The target was a bacterial acetamidase, or possibly one domain of it, with this sequence: MKAILRFAPATHFITMGLHPDLNEAARIATREMIDFLVSEKGMTRDEAYQLSSLAVDLHVTQVVDDTKGIHAMLPKAIFR

The starting binder was an antibody Fv: VH: EVQLVQSGAEVKKPGESLKISCKGSGYNFTLSLIGWVRQMPGKGLEWMGIIFPLLGSTRYSPSFQGQVTISADKSISTAYLQWSSLKASDTAMYYCARVIFENRELIADIWGQGTMVTVSS VL: DIQMTQSPSTLSASVGDRVTITCRASQSISDFLAWYQQRPGKAPKLLIYKASILESGVPSRFSGSGSGTEFTLTISSLQPDDFATYYCQHARFSPNPNTFGQGTKVEIK

Folding the sequences together gives this model.
Amino acid sequence: MKAILRFAPATHFITMGLHPDLNEAARIATREMIDFLVSEKGMTRDEAYQLSSLAVDLHVTQVVDDTKGIHAMLPKAIFR
Amino acid sequence: EVQLVQSGAEVKKPGESLKISCKGSGYNFTLSLIGWVRQMPGKGLEWMGIIFPLLGSTRYSPSFQGQVTISADKSISTAYLQWSSLKASDTAMYYCARVIFENRELIADIWGQGTMVTVSS
Amino acid sequence: DIQMTQSPSTLSASVGDRVTITCRASQSISDFLAWYQQRPGKAPKLLIYKASILESGVPSRFSGSGSGTEFTLTISSLQPDDFATYYCQHARFSPNPNTFGQGTKVEIK
Repeated sequence: MKAILRFAPATHFITMGLHPDLNEAARIATREMIDFLVSEKGMTRDEAYQLSSLAVDLHVTQVVDDTKGIHAMLPKAIFR
Repeated sequence: EVQLVQSGAEVKKPGESLKISCKGSGYNFTLSLIGWVRQMPGKGLEWMGIIFPLLGSTRYSPSFQGQVTISADKSISTAYLQWSSLKASDTAMYYCARVIFENRELIADIWGQGTMVTVSS
Repeated sequence: DIQMTQSPSTLSASVGDRVTITCRASQSISDFLAWYQQRPGKAPKLLIYKASILESGVPSRFSGSGSGTEFTLTISSLQPDDFATYYCQHARFSPNPNTFGQGTKVEIK
């Protein structure tokens, strides 16, 4: 299942991780971003990891329920 | 108009610290990469590294890792190149450039005017 | 590191000449190559990216070709403003670093 937000802002690509453990939610969001970069931007996994470490920002979206949420956010402006 | 304006020329002695700047205008500075390039007198261009100003994250060329610090202050649209202890071999022209990611490439499409750094006894 | 080797290091030419500069990569970089021009005393300027795509505002007398390990920059009819040093660069995001060639100086004959 792709975890791309239905109403993502025009300025960013966003993937989501949902999990009871916040660290696992972060891992899921990051993995989904890497998969997106590989499948939709034609990157190798190594390139996608390197770009993610450089320009992907992680935002906590929910912490109050049994399920924790993380957004992985990549600015579209980094691309031409 | 998109511009990168660099700080003025510097004359320093070995062992001194230095921080030179690169200010961007006419575009969203925090969402684009900034690269630094060294050109020693009479020599070619050398890629030093890049920064993403929004996050402050960097990627250095291996020969420059630990030799310089690349940083940014996104609140004033400025990137920096910094030495804690200058050497005579740091004498060079230093350029900043806006770096864009296109077609899996990093390309430097807009360049600053350069900052000459002279380090001599 | 990927090494980029340009030839010739220096080239003498006259206005109107066809000029060809070669760049070789130590390993395949597909078509991820950029060309830059640096006039004396000026900052570098992007000419070509992706081996063959002209940057906006670059005169059509400039062209690029090649892939893999061998690339060329051609100036079809040299103009006075073209006396400069030209650098190729490995431009692919990975591997780091994005190495420049040593440069080719185009001088007036």

Numbering is sequential along each chain. Antibody residues are marked VH or VL, and unmarked residues belong to the target. All structures and binding changes described here are computational predictions, not experimental observations.

The site centred on a helix presenting acidic D46 and E47, polar Q50, and hydrophobic L51, L54 and A55. Around it lay a loop carrying G42 and M43, strand residues D57 and P75, and the end of the chain, A77 to R80.

In the starting design, VH L33 and VH F52 covered L54 and I78, while VH L31 rested on P75 and A77. VH F101 packed against M43 and F79, and its backbone hydrogen-bonded to those of I78 and R80. VL F93 lay along E47, Q50 and L51. Salt bridges flanked this hydrophobic centre: VH R104 and VL R92 paired with E47, and VH E102, VH D109 and VL E55 with R80.

The first candidate combined VH R104M with VL F93I and ranked lower than the starting design. The arginine had paired with E47 and hydrogen-bonded to the G42 backbone. Methionine packed on K41 and M43 but could supply neither polar interaction. The isoleucine reached the same residues as the phenylalanine, although neighbouring VL S94 lost its hydrogen bond to Q50. Removing a positive charge beside E47 was a plausible cost, but the mutations were not tested separately.

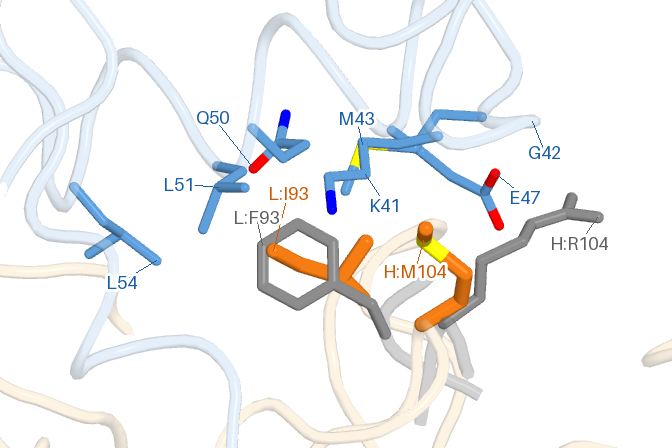
VL F93I and VH R104M near M43, E47, Q50 and L51, with old side chains in gray, new ones in orange and target residues in blue. Dashes in these pictures mark polar contacts in a single prediction; some don't hold up in repeat predictions, and the text doesn't count them.

Next came VH N28S, VH L55K, VH S57N and VL R92G, whose joint predicted effect was neutral. The lysine gave up packing on A55 and formed a salt bridge with D57. The asparagine kept the serine's hydrogen bond to the L54 backbone, and VH position 28 had no stable contact either way. The glycine removed a salt bridge to E47, and VH R104 lost its bond to G42. Gains and losses may have cancelled, so the starting design remained the running best.

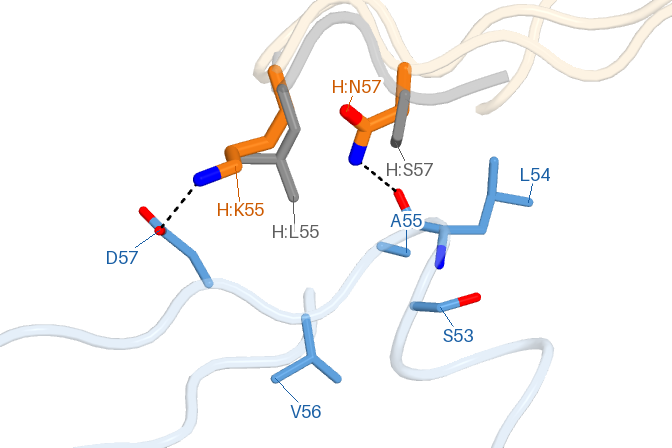
VH L55K and VH S57N beside L54, A55 and D57.

The pairing of VH R59L with VL Y49D was predicted to be tolerated, with no gain. Leucine could not replace the arginine's hydrogen bond to Q50 and only grazed the helix, while VH F52 lost contact with I78. The aspartate made a salt bridge with R80, which the tyrosine had hardly reached. With several acidic partners already around R80, another may have added little.

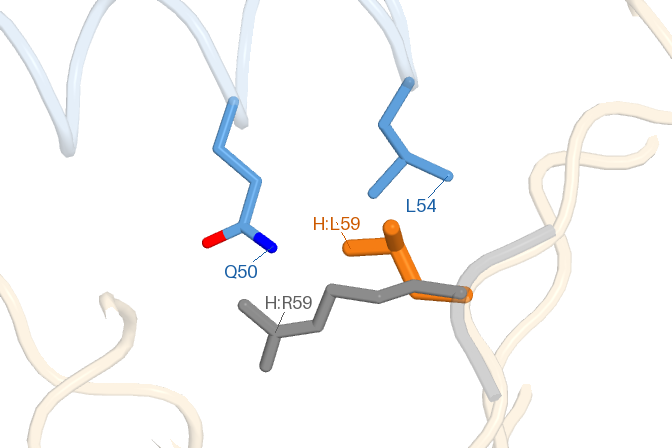
VH R59L next to Q50 and L54.

A candidate carrying VH L31D, VH L55D, VH F101L and VH N103E ranked far lower. It could not be placed reliably on the target, so there were no new contacts to read. Three of the replaced residues had packed against the target, and the set added three negative charges. VH D55 would have sat near D57, making repulsion one possible cause.

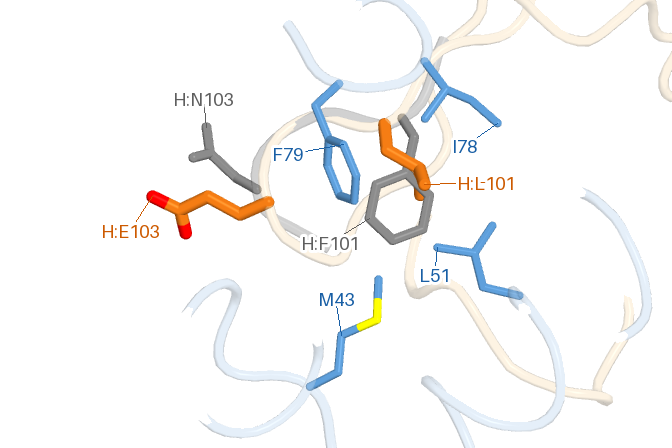
VH F101L and VH N103E, shown with M43, L51, I78 and F79.

Together, VH L31D and VH S57N were predicted to strengthen binding. The aspartate stayed against A77 but lost P75, and the asparagine again packed on L54 and hydrogen-bonded to its backbone. Elsewhere, VH F101 lost its backbone bond to I78 and VL E55 its salt bridge to R80. These contacts did not explain the improvement. Both mutations were carried forward in the new running best.

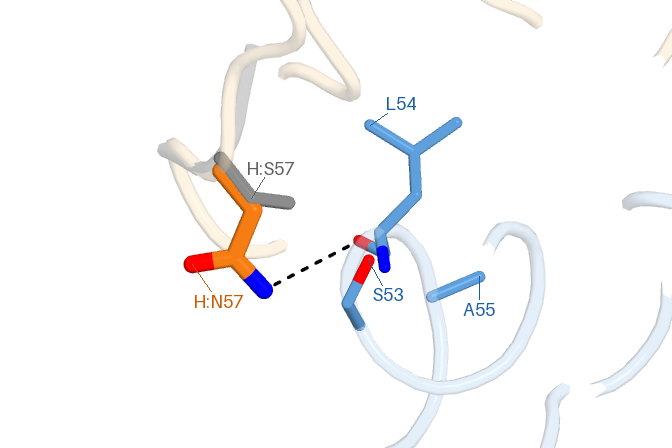
VH S57N alongside S53, L54 and A55.

Adding VH F52P, VH F101L and VH R104M was predicted to be severely damaging, and no dependable binding arrangement emerged. VH F52 had spanned L54, A55, P75 and I78, a hydrophobic surface well suited to a broad aromatic ring. Proline would cover much less of it and might distort CDR-H2. The methionine also removed a partner for E47, so the loss could have had several sources.

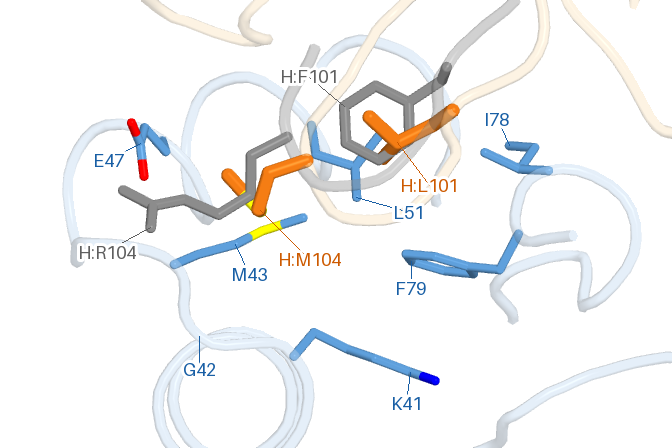
VH F101L and VH R104M, shown with M43, E47, L51 and F79.

On its own, VH F101L ranked level with the running best and was not adopted. Leucine lost M43 but still packed on L51 and F79, and its backbone bonded to I78 as well as R80. VH L33 also regained I78. This position evidently did not require an aromatic ring, which suggested that the two severe losses containing this mutation owed more to its companions.

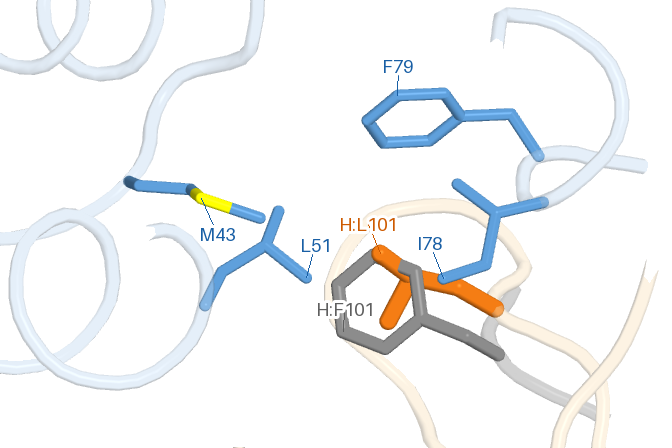
VH F101L among M43, L51, I78 and F79.

For VH E102T with VL F93Y, the predicted effect was negative. Threonine packed on R80 as the glutamate had, but offered no complementary charge. Tyrosine added hydrogen bonds to the backbone of Q50 and L51 while losing L54, and VL S94 lost its bond to D46. New polar contacts around I78 and R80 did not compensate. A hydroxyl may be costly here, since it must shed water to meet a helix backbone that is largely hydrogen-bonded already.

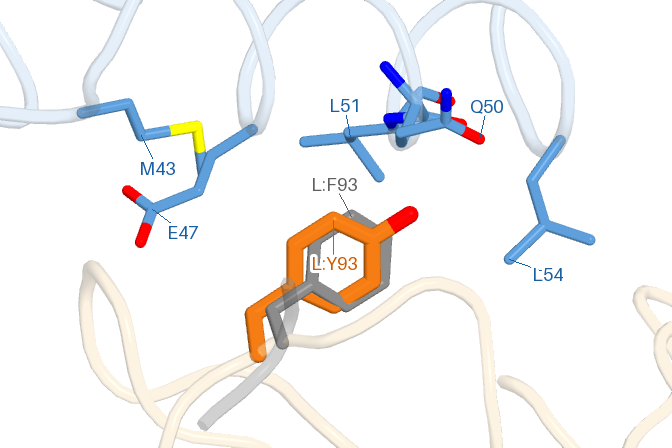
VL F93Y against E47, Q50, L51 and L54.

The set VH F101L, VH R104G, VL L33V and VL S94N was expected to hurt binding. The leucine behaved as it had alone, and VL position 33 made no lasting target contact. Glycine lost the E47 salt bridge, the G42 hydrogen bond and most of the M43 packing. The asparagine only skimmed D46 and Q50, whereas serine had bonded to D46. Every replacement of VH R104 had now appeared in a lower-ranking candidate, suggesting a useful arginine, though none of them isolated it.

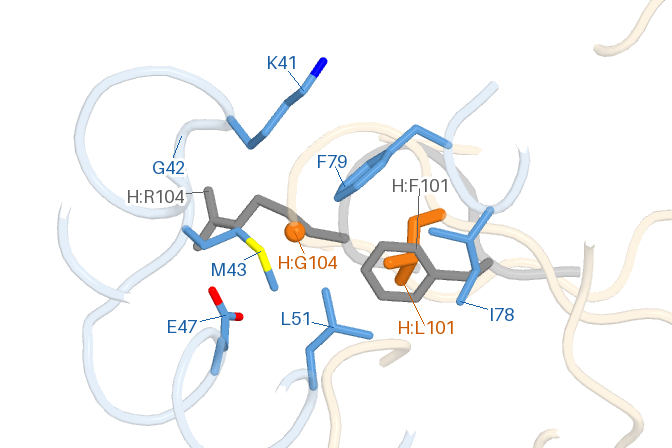
VH F101L and VH R104G near G42, M43, E47 and F79.

With VH D31L, VH L55K and VH I100V, the next candidate ranked higher. The restored leucine packed on P75 in place of A77. The lysine lay against D57 and hydrogen-bonded to the V56 backbone, a chemically sensible fit for a positive side chain at this acidic edge. Valine packed on R80, which isoleucine had only brushed, and VH I107 and VH D109 also engaged R80. VH R104 lost its G42 bond and VL R92 its E47 salt bridge. No single mutation could be credited, and all three entered the running best.

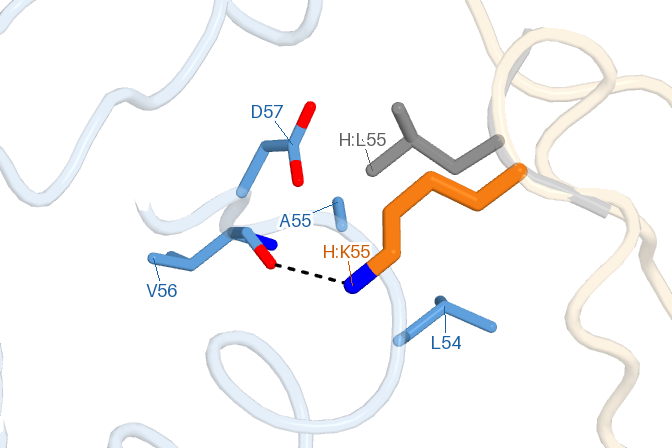
VH L55K beside A55, V56 and D57.

The single mutation VH L54G was predicted to be advantageous and was carried forward. Neither leucine nor glycine made a stable target contact, so the contacts offered no explanation. Glycine permits backbone angles that are unfavourable for other residues, and it may have eased the CDR-H2 turn between VH F52 and VH K55.

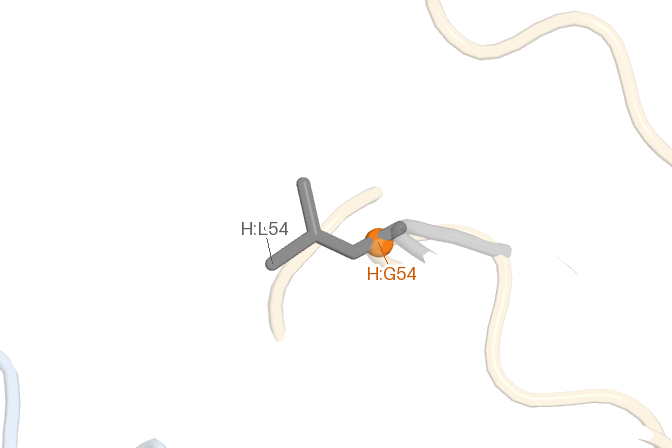
VH L54G, with no target residue close enough to be drawn.

Introducing VH L31F, VH K55W and VH T58Y was predicted to weaken binding greatly. The phenylalanine packed on H12 and P75, but the backbone bond that VH L31 had by then formed with I78 disappeared. Tryptophan packed on A55 and D57 and shifted the hydrogen bond from V56 to A55, without a charge to complement D57. VH position 58 stayed at the fringe of L54. Some contacts were gained elsewhere, but VH R104 and VL S94 loosened their hold on E47. Three larger aromatic side chains may have disturbed the overall fit.

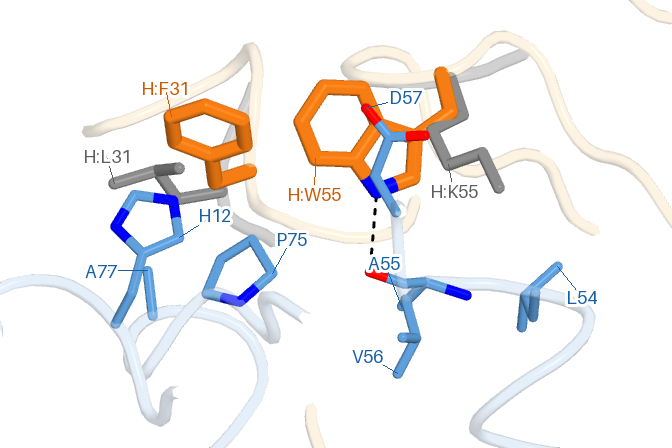
VH K55W and VH L31F near H12, A55, D57 and P75.

For the combination VH N57L, VH T58E and VL F93R, the predicted effect was strongly negative. Leucine still packed on L54, but its side chain could not make the asparagine's hydrogen bonds to the S53 and L54 backbone. The glutamate remained peripheral. The arginine gave up packing on Q50 and L51 and scarcely met E47, despite their opposite charges. The likely lesson was that a nearby charge does not make up for leaving a hydrophobic surface uncovered.

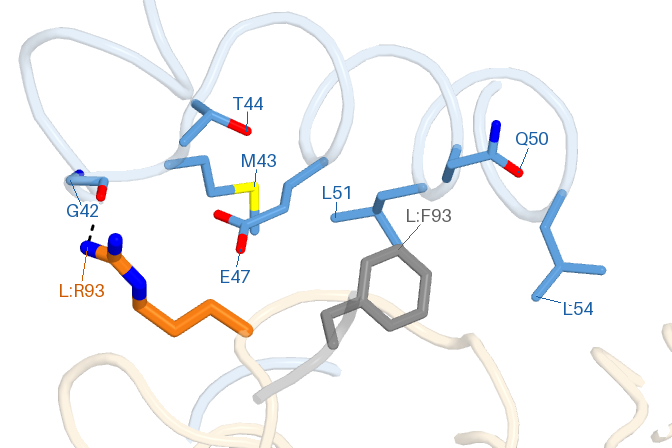
VL F93R near E47, Q50 and L51.

A candidate with VH F101L, VH E105L, VL I53T and VL P95S was expected to help binding and became the running best. VH L101 lost M43 but kept L51, I78, F79 and the backbone bonds. VL F93 took up M43, VH I50 reached L54, and the VL S94 backbone bonded to Q50, while VH L31, VH R104 and VH I107 each lost some contact. The other three mutated positions had no steady contact with the target. Since VH F101L alone had been neutral in an earlier background, the benefit may have come indirectly, through loop shape or overall charge.

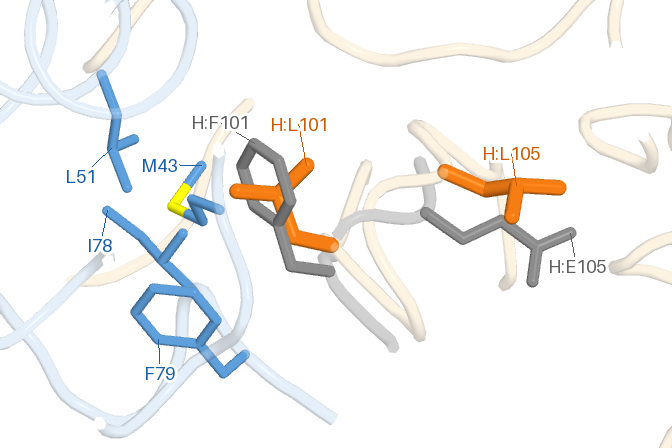
VH F101L and VH E105L, shown with M43, L51, I78 and F79.

When VH K55I, VH T58M, VH L101N and VH E102W were introduced, the candidate ranked much lower. The antibody was modelled in a different position: VH I55 lay on M43 and L51, away from D57, and VH N101 met S53 and L54, away from the end of the chain. The tryptophan found no stable partner, whereas the glutamate had paired with R80. The methionine stayed marginal. Removing a hydrophobic anchor along with two complementary charges probably undid the original arrangement.

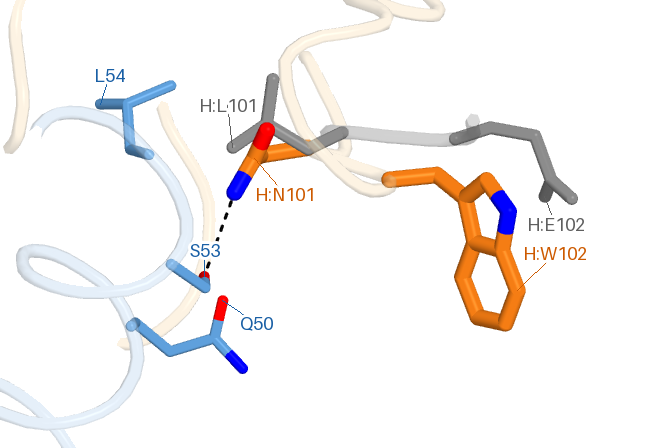
VH L101N and VH E102W with Q50, S53 and L54, the old binder overlaid on the new pose.

VL S94T was predicted to be tolerated, leaving the ranking essentially unchanged. Threonine kept the packing on E47 and replaced a backbone hydrogen bond to Q50 with packing, while VH R104 lost contact with M43. There appeared to be room for the extra methyl group but no benefit, and serine was retained.

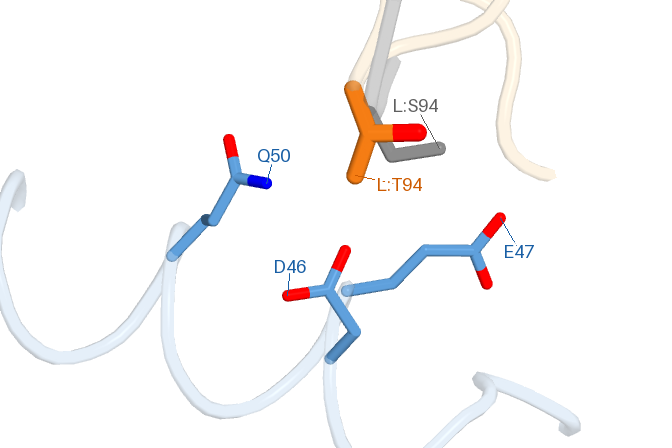
VL S94T beside D46, E47 and Q50.

The best design overall carried VH L54G, VH L55K, VH S57N, VH I100V, VH F101L, VH E105L, VL I53T and VL P95S. It ranked far higher than the start, and its interface was modelled with confidence.

Its sequence was: VH: EVQLVQSGAEVKKPGESLKISCKGSGYNFTLSLIGWVRQMPGKGLEWMGIIFPGKGNTRYSPSFQGQVTISADKSISTAYLQWSSLKASDTAMYYCARVVLENRLLIADIWGQGTMVTVSS VL: DIQMTQSPSTLSASVGDRVTITCRASQSISDFLAWYQQRPGKAPKLLIYKASTLESGVPSRFSGSGSGTEFTLTISSLQPDDFATYYCQHARFSSNPNTFGQGTKVEIK

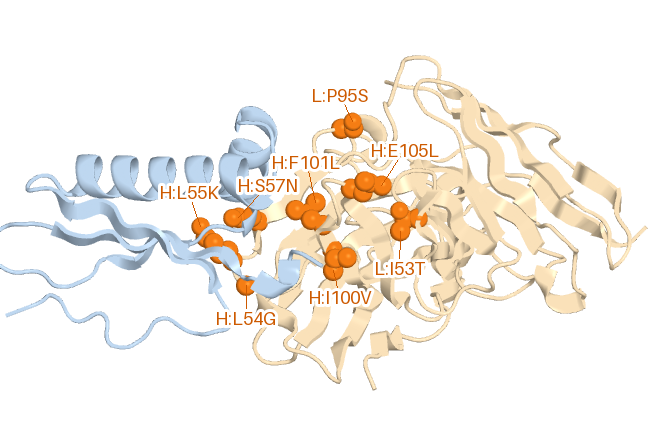
The whole final complex, with the target in pale blue, the binder in pale orange and side chains that differ from the start as orange spheres.

The predictions favoured a binder that covers the target's hydrophobic centre with nonpolar side chains. That meant VH L33 and VH F52 over L54 and I78, phenylalanine at VL 93 along L51, and leucine or phenylalanine at VH 101, with its backbone paired to I78 and R80. Around the centre they favoured complementary charges: arginine at VH 104 for E47, lysine at VH 55 beside D57, and acidic residues such as VH E102 around R80. Small polar side chains suited the helix edges, with asparagine at VH 57 and serine or threonine at VL 94. Glycine at VH 54 was the only mutation predicted to help when tested alone.

The changes to avoid were inferred from combinations and are less certain individually. They included proline at VH 52, polar or charged residues at VL 93 or VH 101, loss of the arginine at VH 104, an acid facing D57, and several bulky aromatics added at the rim. Extra contacts alone did not reliably raise a design's rank.